Target, a heme-binding protein from Acidimicrobiia: MNTMNVETLTLEGAKLAADAALSTAEDEGLAVCVAVVNATGNVVLVHRMDNVVEIAFENAIAKALAALTFKRDTGALSDYFQTDKSLGPPMTARHHILAVEGGEPLTTSGGTIVGALGISGAKHAEDVVCSQAAAAAFTAAT

Starting antibody Fv: VH: QVQLVQSGAEVKKPGASVKVSCKAFGYTKKSHMMHWVRQAPGQGLEWVGWILPKLGVARYAQKFQGRVTMTRDTSISTAYMELSRLRSDDTAVYYCARENLLLRFVFDSWGQGTMVTVSS VL: DIQMTQSPSSVSASVGDRVTIACQASQYNFGLANWYQQRPGKAPQLLIYATSSLASGVPSRFSGSGSGTDFTLTINSLQPEDFATYYCQQGDLLTATFGGGTKLEIK

In silico complex, binder last:
């Protein structure tokens, strides 16, 4: 077989995940940027809340790409790179990824990763609260 | 710190249902995922599923799909696990375990356990 | 789903001994291992998270290490209170899996 199919999220799926993250951010009184990438790493949606720090835009995208590339939440990935330092610096330098809390793969209920989401602009734990909610909502709706 | 307090032991007949509660005391947030883990007598730990209290969404281990329902009441900081169509091999201690807010799938607090005995 | 294979299933050792417990994940997924201690009749307690980080209040005689799919828990200078069963655990994106457990008996 010379080709394969790639299951990926749609714009509607990206909006669902982003809305869950944004609703969570609003409930917690946070300003964040939400980025959603599809299974091939292309940006589908970025939602920048008013008053979020400017760097959150690039960081949200980089966290989403890290989550997609390594198939892990970026908090776990950050910890992993601390245990094996031969990987972290080379990978982050070459791939425009950010292994910092706030990135989460987006997974179907069947376990297939179909994209990823990144949250930036708040403290690490606050970014995770938003990204966790987004991933859970996305999976539940598939 | 948080303390997780579970409901008391239950004795059930095969075919019945059981609902176990897990109430959080102390510092807690509804964004902490709540996991359920069981342990049959003399056996190891077996993951049953999780619920995210903030959203009310849950996911179950495939073995329990269709028989388990996880719910919550955020106003009283309580999570619930209901297991239906009980069989004798469902006899186990059922624990609730709180996922760390920052560290995914790290269970930083555990309830005392609820013994569920299924006997004919 | 990740399978966690834990060995040995039991070990006998004396106070002061060094004990090593192994755990292997079925897939290389950049995952980390968590370790729990369960004393007889008690709920499990978090011992180590993120492969090598000690949970709050855990004595420094406990250590964790590993990479890829292979993880270890080491107890240096075994104490009488360390008589317990130890479980490794890993989460994937949607589920969690425990190892089969290692019962540590004090000679």
């Amino acid at each position: 077989m010379n080709t394969m199919n790639v299951e990926t999220l749609t714009l509607e799926g990206a909006k669902l995940a982003a809305d869950a993250a944004l609703s969570t951010a609003e409930d917690e009184g946070l300003a964040v940027c939400v980025a959603v990438v599809n299974a091939t790493g292309n940006v589908v949606l970025v939602h920048r809340m008013d008053n979020v720090v400017e760097i959150a835009f690039e960081n949200a995208i980089a966290k989403a790409l890290a989550a997609l590339t390594f198939k892990r939440d970026t908090g776990a990935l950050s910890d992993y790179f601390q245990t094996d330092k031969s990987l972290g610096p080379p990978m982050t330098a070459r791939h425009h990824i950010l292994a910092v809390e706030g990135g989460e793969p987006l997974t179907t209920s069947g376990g297939t990763i179909v994209g990823a989401l990144g949250i930036s602009g708040a403290k690490h734990a606050e970014d995770v609260v938003c990204s966790q909610a987004a991933a859970a909502a996305f999976t539940a709706a598939t | 710190q948080v303390q997780l307090v579970q409901s008391g032991a239950e004795v059930k007949k095969p075919g019945a249902s059981v609902k176990v509660s897990c109430k959080a005391f102390g510092y807690t947030k509804k964004s902490h995922m709540m996991h359920w883990v069981r342990q049959a007598p003399g056996q190891g730990l077996e993951w049953v599923g999780w619920i995210l209290p903030k959203l009310g969404v849950a996911r179950y281990a495939q073995k329990f799909q269709g028989r388990v329902t996880m719910t919550r009441d955020t106003s009283i900081s309580t999570a619930y696990m209901e297991l239906s169509r009980l069989r004798s091999d469902d006899t186990a201690v059922y624990y609730c375990a709180r996922e760390n807010l920052l560290l995914r799938f790290v269970f930083d607090s555990w309830g005392q356990g609820t013994m569920v005995t299924v006997s004919s | 789903d990740i399978q966690m294979t834990q060995s040995p299933s039991s070990v006998s050792a004396s106070v002061g001994d060094r004990v090593t417990i192994a755990c292997q994940a079925s897939q290389y997924n950049f995952g980390l291992a968590n370790w729990y201690q369960q004393r007889p009749g008690k709920a499990p307690q978090l011992l180590i998270y993120a492969t090598s980080s000690l949970a709050s209040g855990v004595p420094s005689r406990f250590s964790g290490s590993g990479s890829g799919t292979d993880f270890t828990l080491t107890i240096n200078s075994l104490q009488p209170e360390d008589f317990a069963t130890y479980y490794c655990q890993q989460g994937d994106l949607l589920t969690a899996t425990f190892g089969g457990g290692t019962k540590l008996e004090i000679k």

The heavy chain (HC) lay along the target helix bearing Val129, Gln132 and several alanines, and reached the acidic Asp27 and Glu104. The light chain (LC) covered the region around target Arg72, Asp79 and Tyr80. Antibody residues carry HC or LC, other residues belong to the target, and numbering is sequential along each chain. Nothing here was measured; structures and outcomes alike were computational predictions.

The first step, HC Met33 to Asp, showed greatly reduced predicted binding. This CDR-H1 methionine had rested against Gln132, and the variant could not be placed reliably on the target. Burying a short, charged side chain there was probably costly.

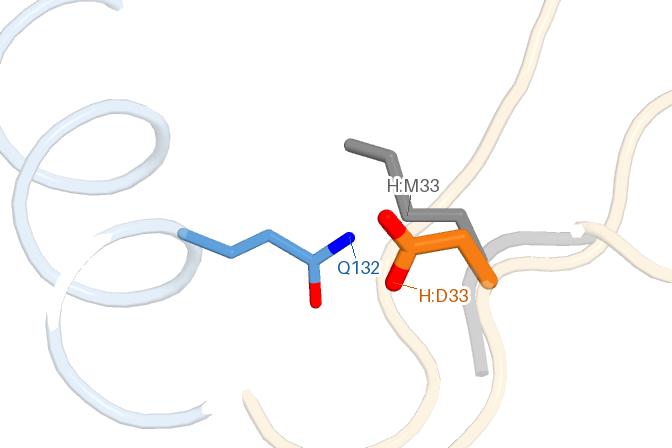
HC Met33 to Asp, overlaid on the earlier pose beside target Gln132, with the old side chain gray, the new one orange and target residues blue. Throughout, dashed lines are the polar contacts of just the one model drawn; the text follows the consensus of the predictions, so the two can differ.

Next came HC Leu101 to Gly, LC Ala50 to Leu and LC Leu94 to Val, whose joint effect on modelled binding was strongly unfavorable. HC Leu101 had contacted Val129, LC Ala50 had met Asp79, and LC Leu94 had lain against Thr107 and Thr139. No dependable complex emerged. Lost packing or new crowding could have been responsible, but no single replacement could be blamed.

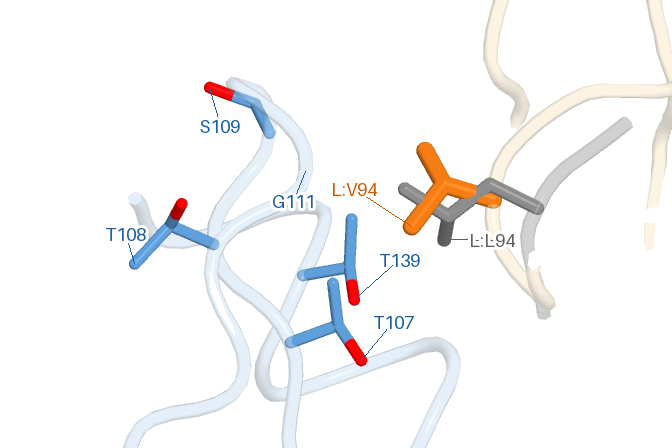
LC Leu94 to Val near target Thr107, Ser109 and Thr139.

Consider LC Asn29 to Gln, which hardly changed predicted binding. The CDR-L1 asparagine had only brushed Phe70 and Arg72, and the longer amide merely grazed Arg72, so little was gained or lost.

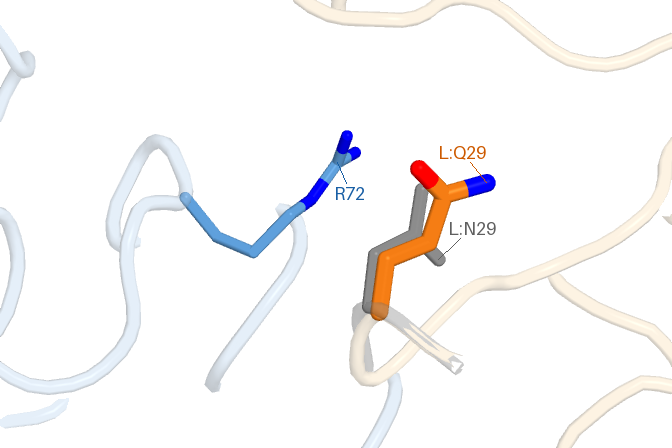
LC Asn29 to Gln beside target Arg72.

Between the current lead, still the starting design, and HC Arg104 to Pro, the better predicted binder was the lead by far. This CDR-H3 arginine had packed against Asp73 and Gln132 and formed a salt bridge with Glu104. Proline removed the charge and may have distorted the loop; the variant's placement was uncertain.

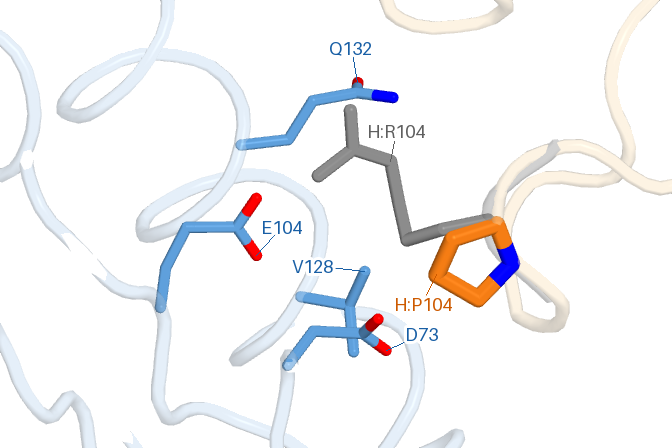
HC Arg104 to Pro, overlaid on the earlier pose with target Asp73, Glu104 and Gln132.

Predicted affinity for LC Asn29 to Ser stayed about the same. Serine skimmed Phe70 and Arg72 as asparagine had. LC Leu93 picked up a contact with Arg72, but the replacement was not kept.

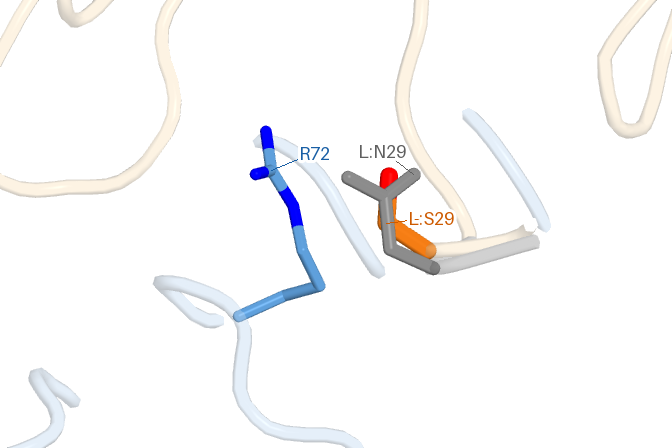
LC Asn29 to Ser beside target Arg72.

The HC Arg104 to Asn variant showed much weaker computed binding and no well-defined binding mode. Although polar, asparagine was presumably too short to fill the space by Asp73 and Gln132, and it had no charge to offer Glu104.

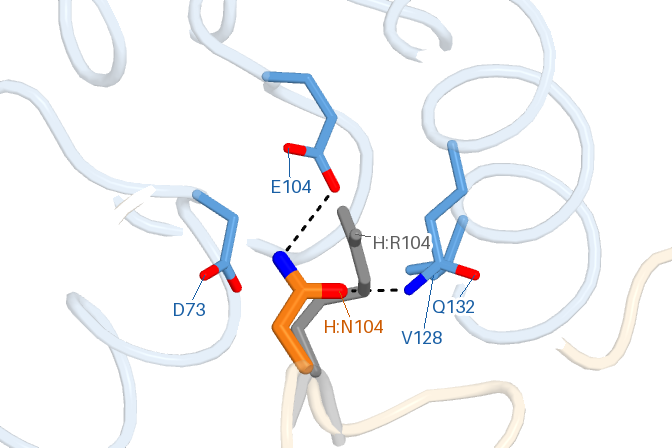
HC Arg104 to Asn with target Asp73, Glu104 and Gln132.

For LC Thr51 to Ala, the predicted effect on binding was favorable, and this became the current lead. Neither residue at this CDR-L2 position kept in contact with the target. Elsewhere, framework LC Ser67 settled against Tyr80, the LC Gly68 backbone hydrogen-bonded to that tyrosine, and LC Leu93 met Arg72, while LC Leu94 left Thr139. The benefit looked indirect, perhaps because a smaller side chain let neighboring loops seat more closely.

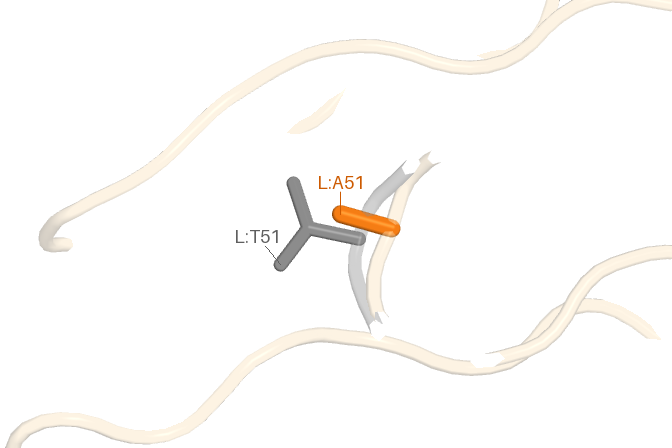
LC Thr51 to Ala, with no target residue near enough to draw.

Take HC Leu102 to His together with LC Tyr28 to Val and LC Asn29 to Trp: this step hurt predicted binding. HC His102 added a hydrogen bond to Glu101 and exchanged contact with His124 for Val128. LC Val28 lost the tyrosine's packing and hydrogen bond with Tyr80, and the LC Gly68 bond went too. LC Trp29 leaned on Lys71, giving up a backbone hydrogen bond to Arg72. A looser hold on Tyr80 was a plausible cause, though not an isolated one.

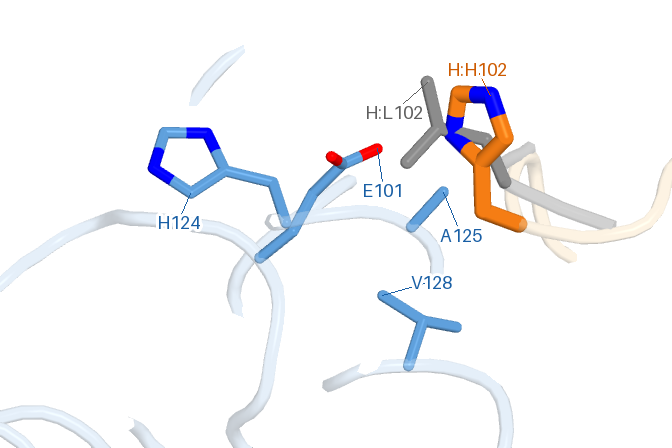
HC Leu102 to His among target Glu101, His124, Ala125 and Val128.

Of the current lead and LC Tyr28 to Trp, neither was clearly the better predicted binder, so the lead stood. Tryptophan preserved both the hydrogen bond and the packing with Tyr80, and also reached Leu87. Either hydrogen-bonding aromatic seemed adequate.

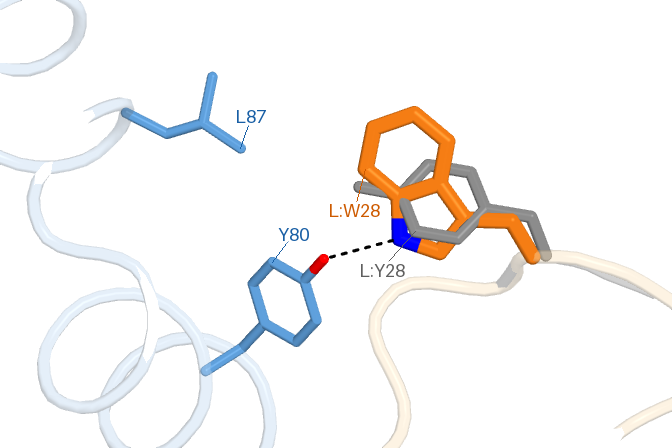
LC Tyr28 to Trp with target Tyr80 and Leu87.

Predicted affinity went down with HC Leu55 to Val in CDR-H2. Both side chains touched Ala133, and HC Leu52 even gained contact with Gln132, so the contacts did not explain the loss. The shorter, beta-branched valine may have fitted the helix surface less snugly.

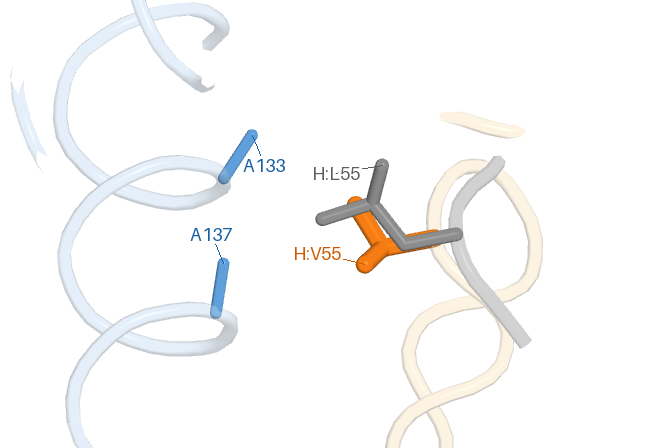
HC Leu55 to Val near target Ala133 and Ala137.

The HC Arg104 to Leu variant showed sharply reduced binding in the prediction, and its position on the target was unresolved. Hydrophobic bulk apparently could not substitute for arginine's reach and its salt bridge to Glu104, consistent with the proline and asparagine results.

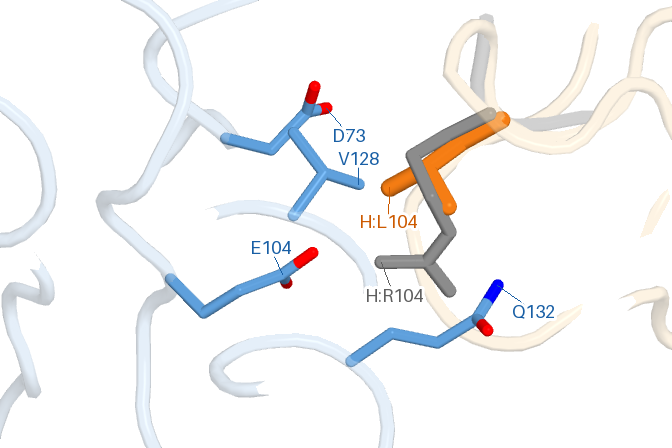
HC Arg104 to Leu, overlaid on the earlier pose with target Asp73, Glu104 and Gln132.

The effect of HC Leu103 to Arg on computed binding was favorable. The CDR-H3 leucine had scarcely reached Asp79, whereas arginine packed against it and formed a salt bridge. Giving that carboxylate a complementary charge likely explained the gain, and this variant became the current lead.

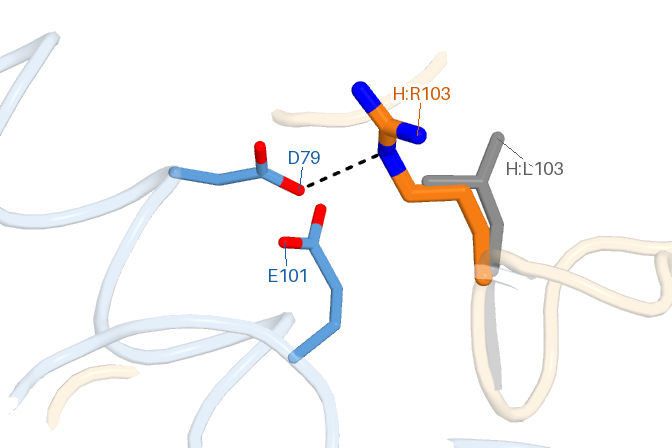
HC Leu103 to Arg with target Asp79 and Glu101.

Now consider HC Leu55 to Tyr, LC Asn29 to Asp and LC Asp92 to Glu, which together hurt predicted binding badly. HC Tyr55 kept Ala133 but lost Ala137. LC Asp29 gained a salt bridge to Arg72, while LC Glu92 lost a faint contact with it. HC Arg103 reached Gly75, but HC Lys54 left Thr24, HC Leu102 left Glu101, and LC Phe30 left Leu77. The bulky tyrosine might have shifted the interface, although the three effects could not be separated.

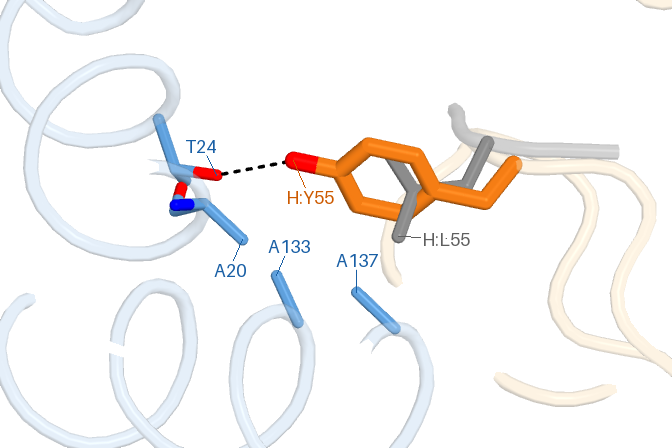
HC Leu55 to Tyr near target Thr24, Ala133 and Ala137.

Between the current lead and a variant combining HC Lys29 to Phe, HC Ser31 to Asn and HC Lys54 to Arg, the variant was the better predicted binder, and all three were carried forward. HC Phe29 made no lasting target contact and surrendered a salt bridge to Glu28, but HC Lys30 formed one instead. HC Asn31 stayed against Val129. HC Arg54 retained Thr24 and the Asp27 salt bridge, adding packing and a salt bridge with Glu28. HC Leu52 also met Gln132, and HC Leu101 met Ala125. The broad guanidinium plausibly suited the paired acids, but the credit belonged to the set.

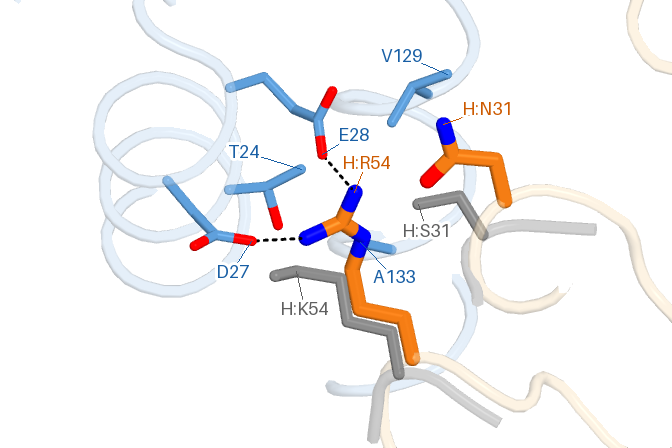
HC Lys54 to Arg and HC Ser31 to Asn with target Thr24, Asp27, Glu28 and Val129.

Expected affinity for LC Gly31 to Trp remained about level, and the lead was retained. Glycine had lightly touched Arg72 and Tyr80; tryptophan lay against Arg72 and Ala76. Arg72 gained interactions with LC Asn29 and LC Asp92 but lost those with LC Phe30, LC Gly91 and LC Leu93, an exchange that seemed to balance out.

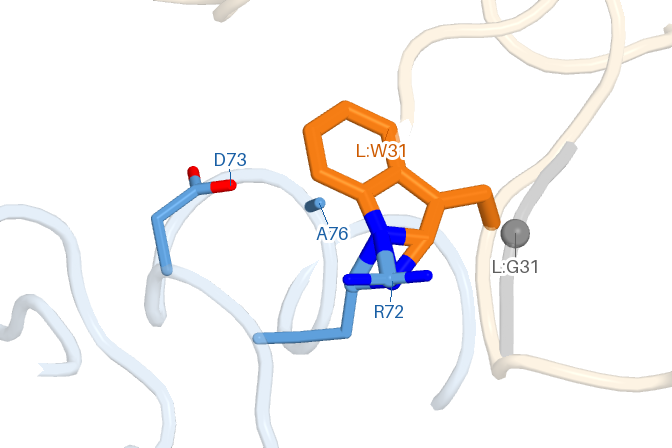
LC Gly31 to Trp with target Arg72, Asp73 and Ala76.

The HC Asn31 to Lys variant showed essentially unchanged predicted binding and was not kept. Lysine traded packing against Val129 for a salt bridge to Glu28, while HC Lys30 lost its own. The charge pairing had apparently just moved along the loop.

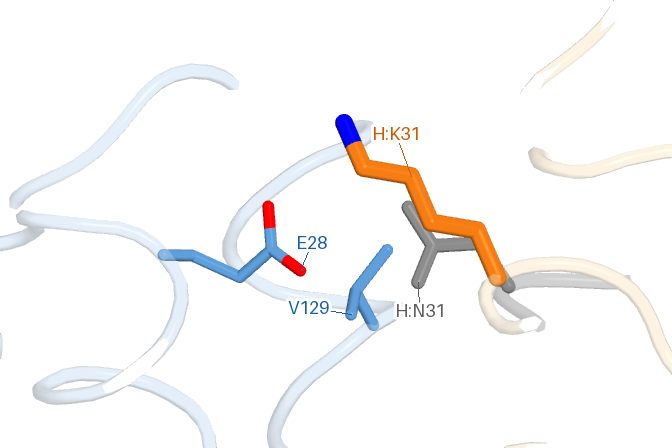
HC Asn31 to Lys with target Glu28 and Val129.

The best design overall carried LC Thr51 to Ala, HC Leu103 to Arg, HC Lys29 to Phe, HC Ser31 to Asn and HC Lys54 to Arg. It was predicted to bind far better than the start, with a confidently modelled interface.

Its sequence: VH: QVQLVQSGAEVKKPGASVKVSCKAFGYTFKNHMMHWVRQAPGQGLEWVGWILPRLGVARYAQKFQGRVTMTRDTSISTAYMELSRLRSDDTAVYYCARENLLRRFVFDSWGQGTMVTVSS VL: DIQMTQSPSSVSASVGDRVTIACQASQYNFGLANWYQQRPGKAPQLLIYAASSLASGVPSRFSGSGSGTDFTLTINSLQPEDFATYYCQQGDLLTATFGGGTKLEIK

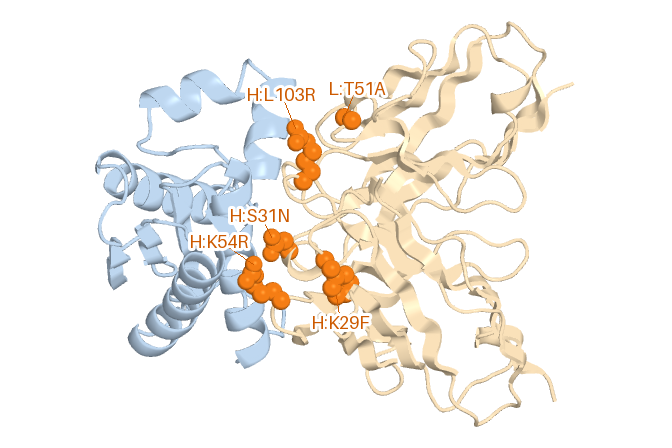
The final complex, with the target pale blue, the antibody pale orange and side chains differing from the start as orange spheres.

Against this target, the predictions favored long, positive side chains facing the acids: HC Arg104 at Glu104, HC Arg103 at Asp79 and, less certainly, HC Arg54 and HC Lys30 at Asp27 and Glu28. Hydrophobic residues covered the alanine-rich helix, including HC Met33, HC Trp50, HC Leu55, HC Leu101 and HC Leu102. Around Tyr80, the favored arrangement had a hydrogen-bonding aromatic at LC 28, packing from LC Phe30 and LC Leu32, and a small alanine at LC 51, outside the contact surface. LC 29 tolerated other neutral polar residues, and LC 31 accepted tryptophan, without benefit.

The predictions argued against removing the arginine at HC 104, placing aspartate at HC 33, shortening HC 55 to valine and, more tentatively, losing the aromatic at LC 28. New contacts brought no predicted advantage where they merely displaced existing ones.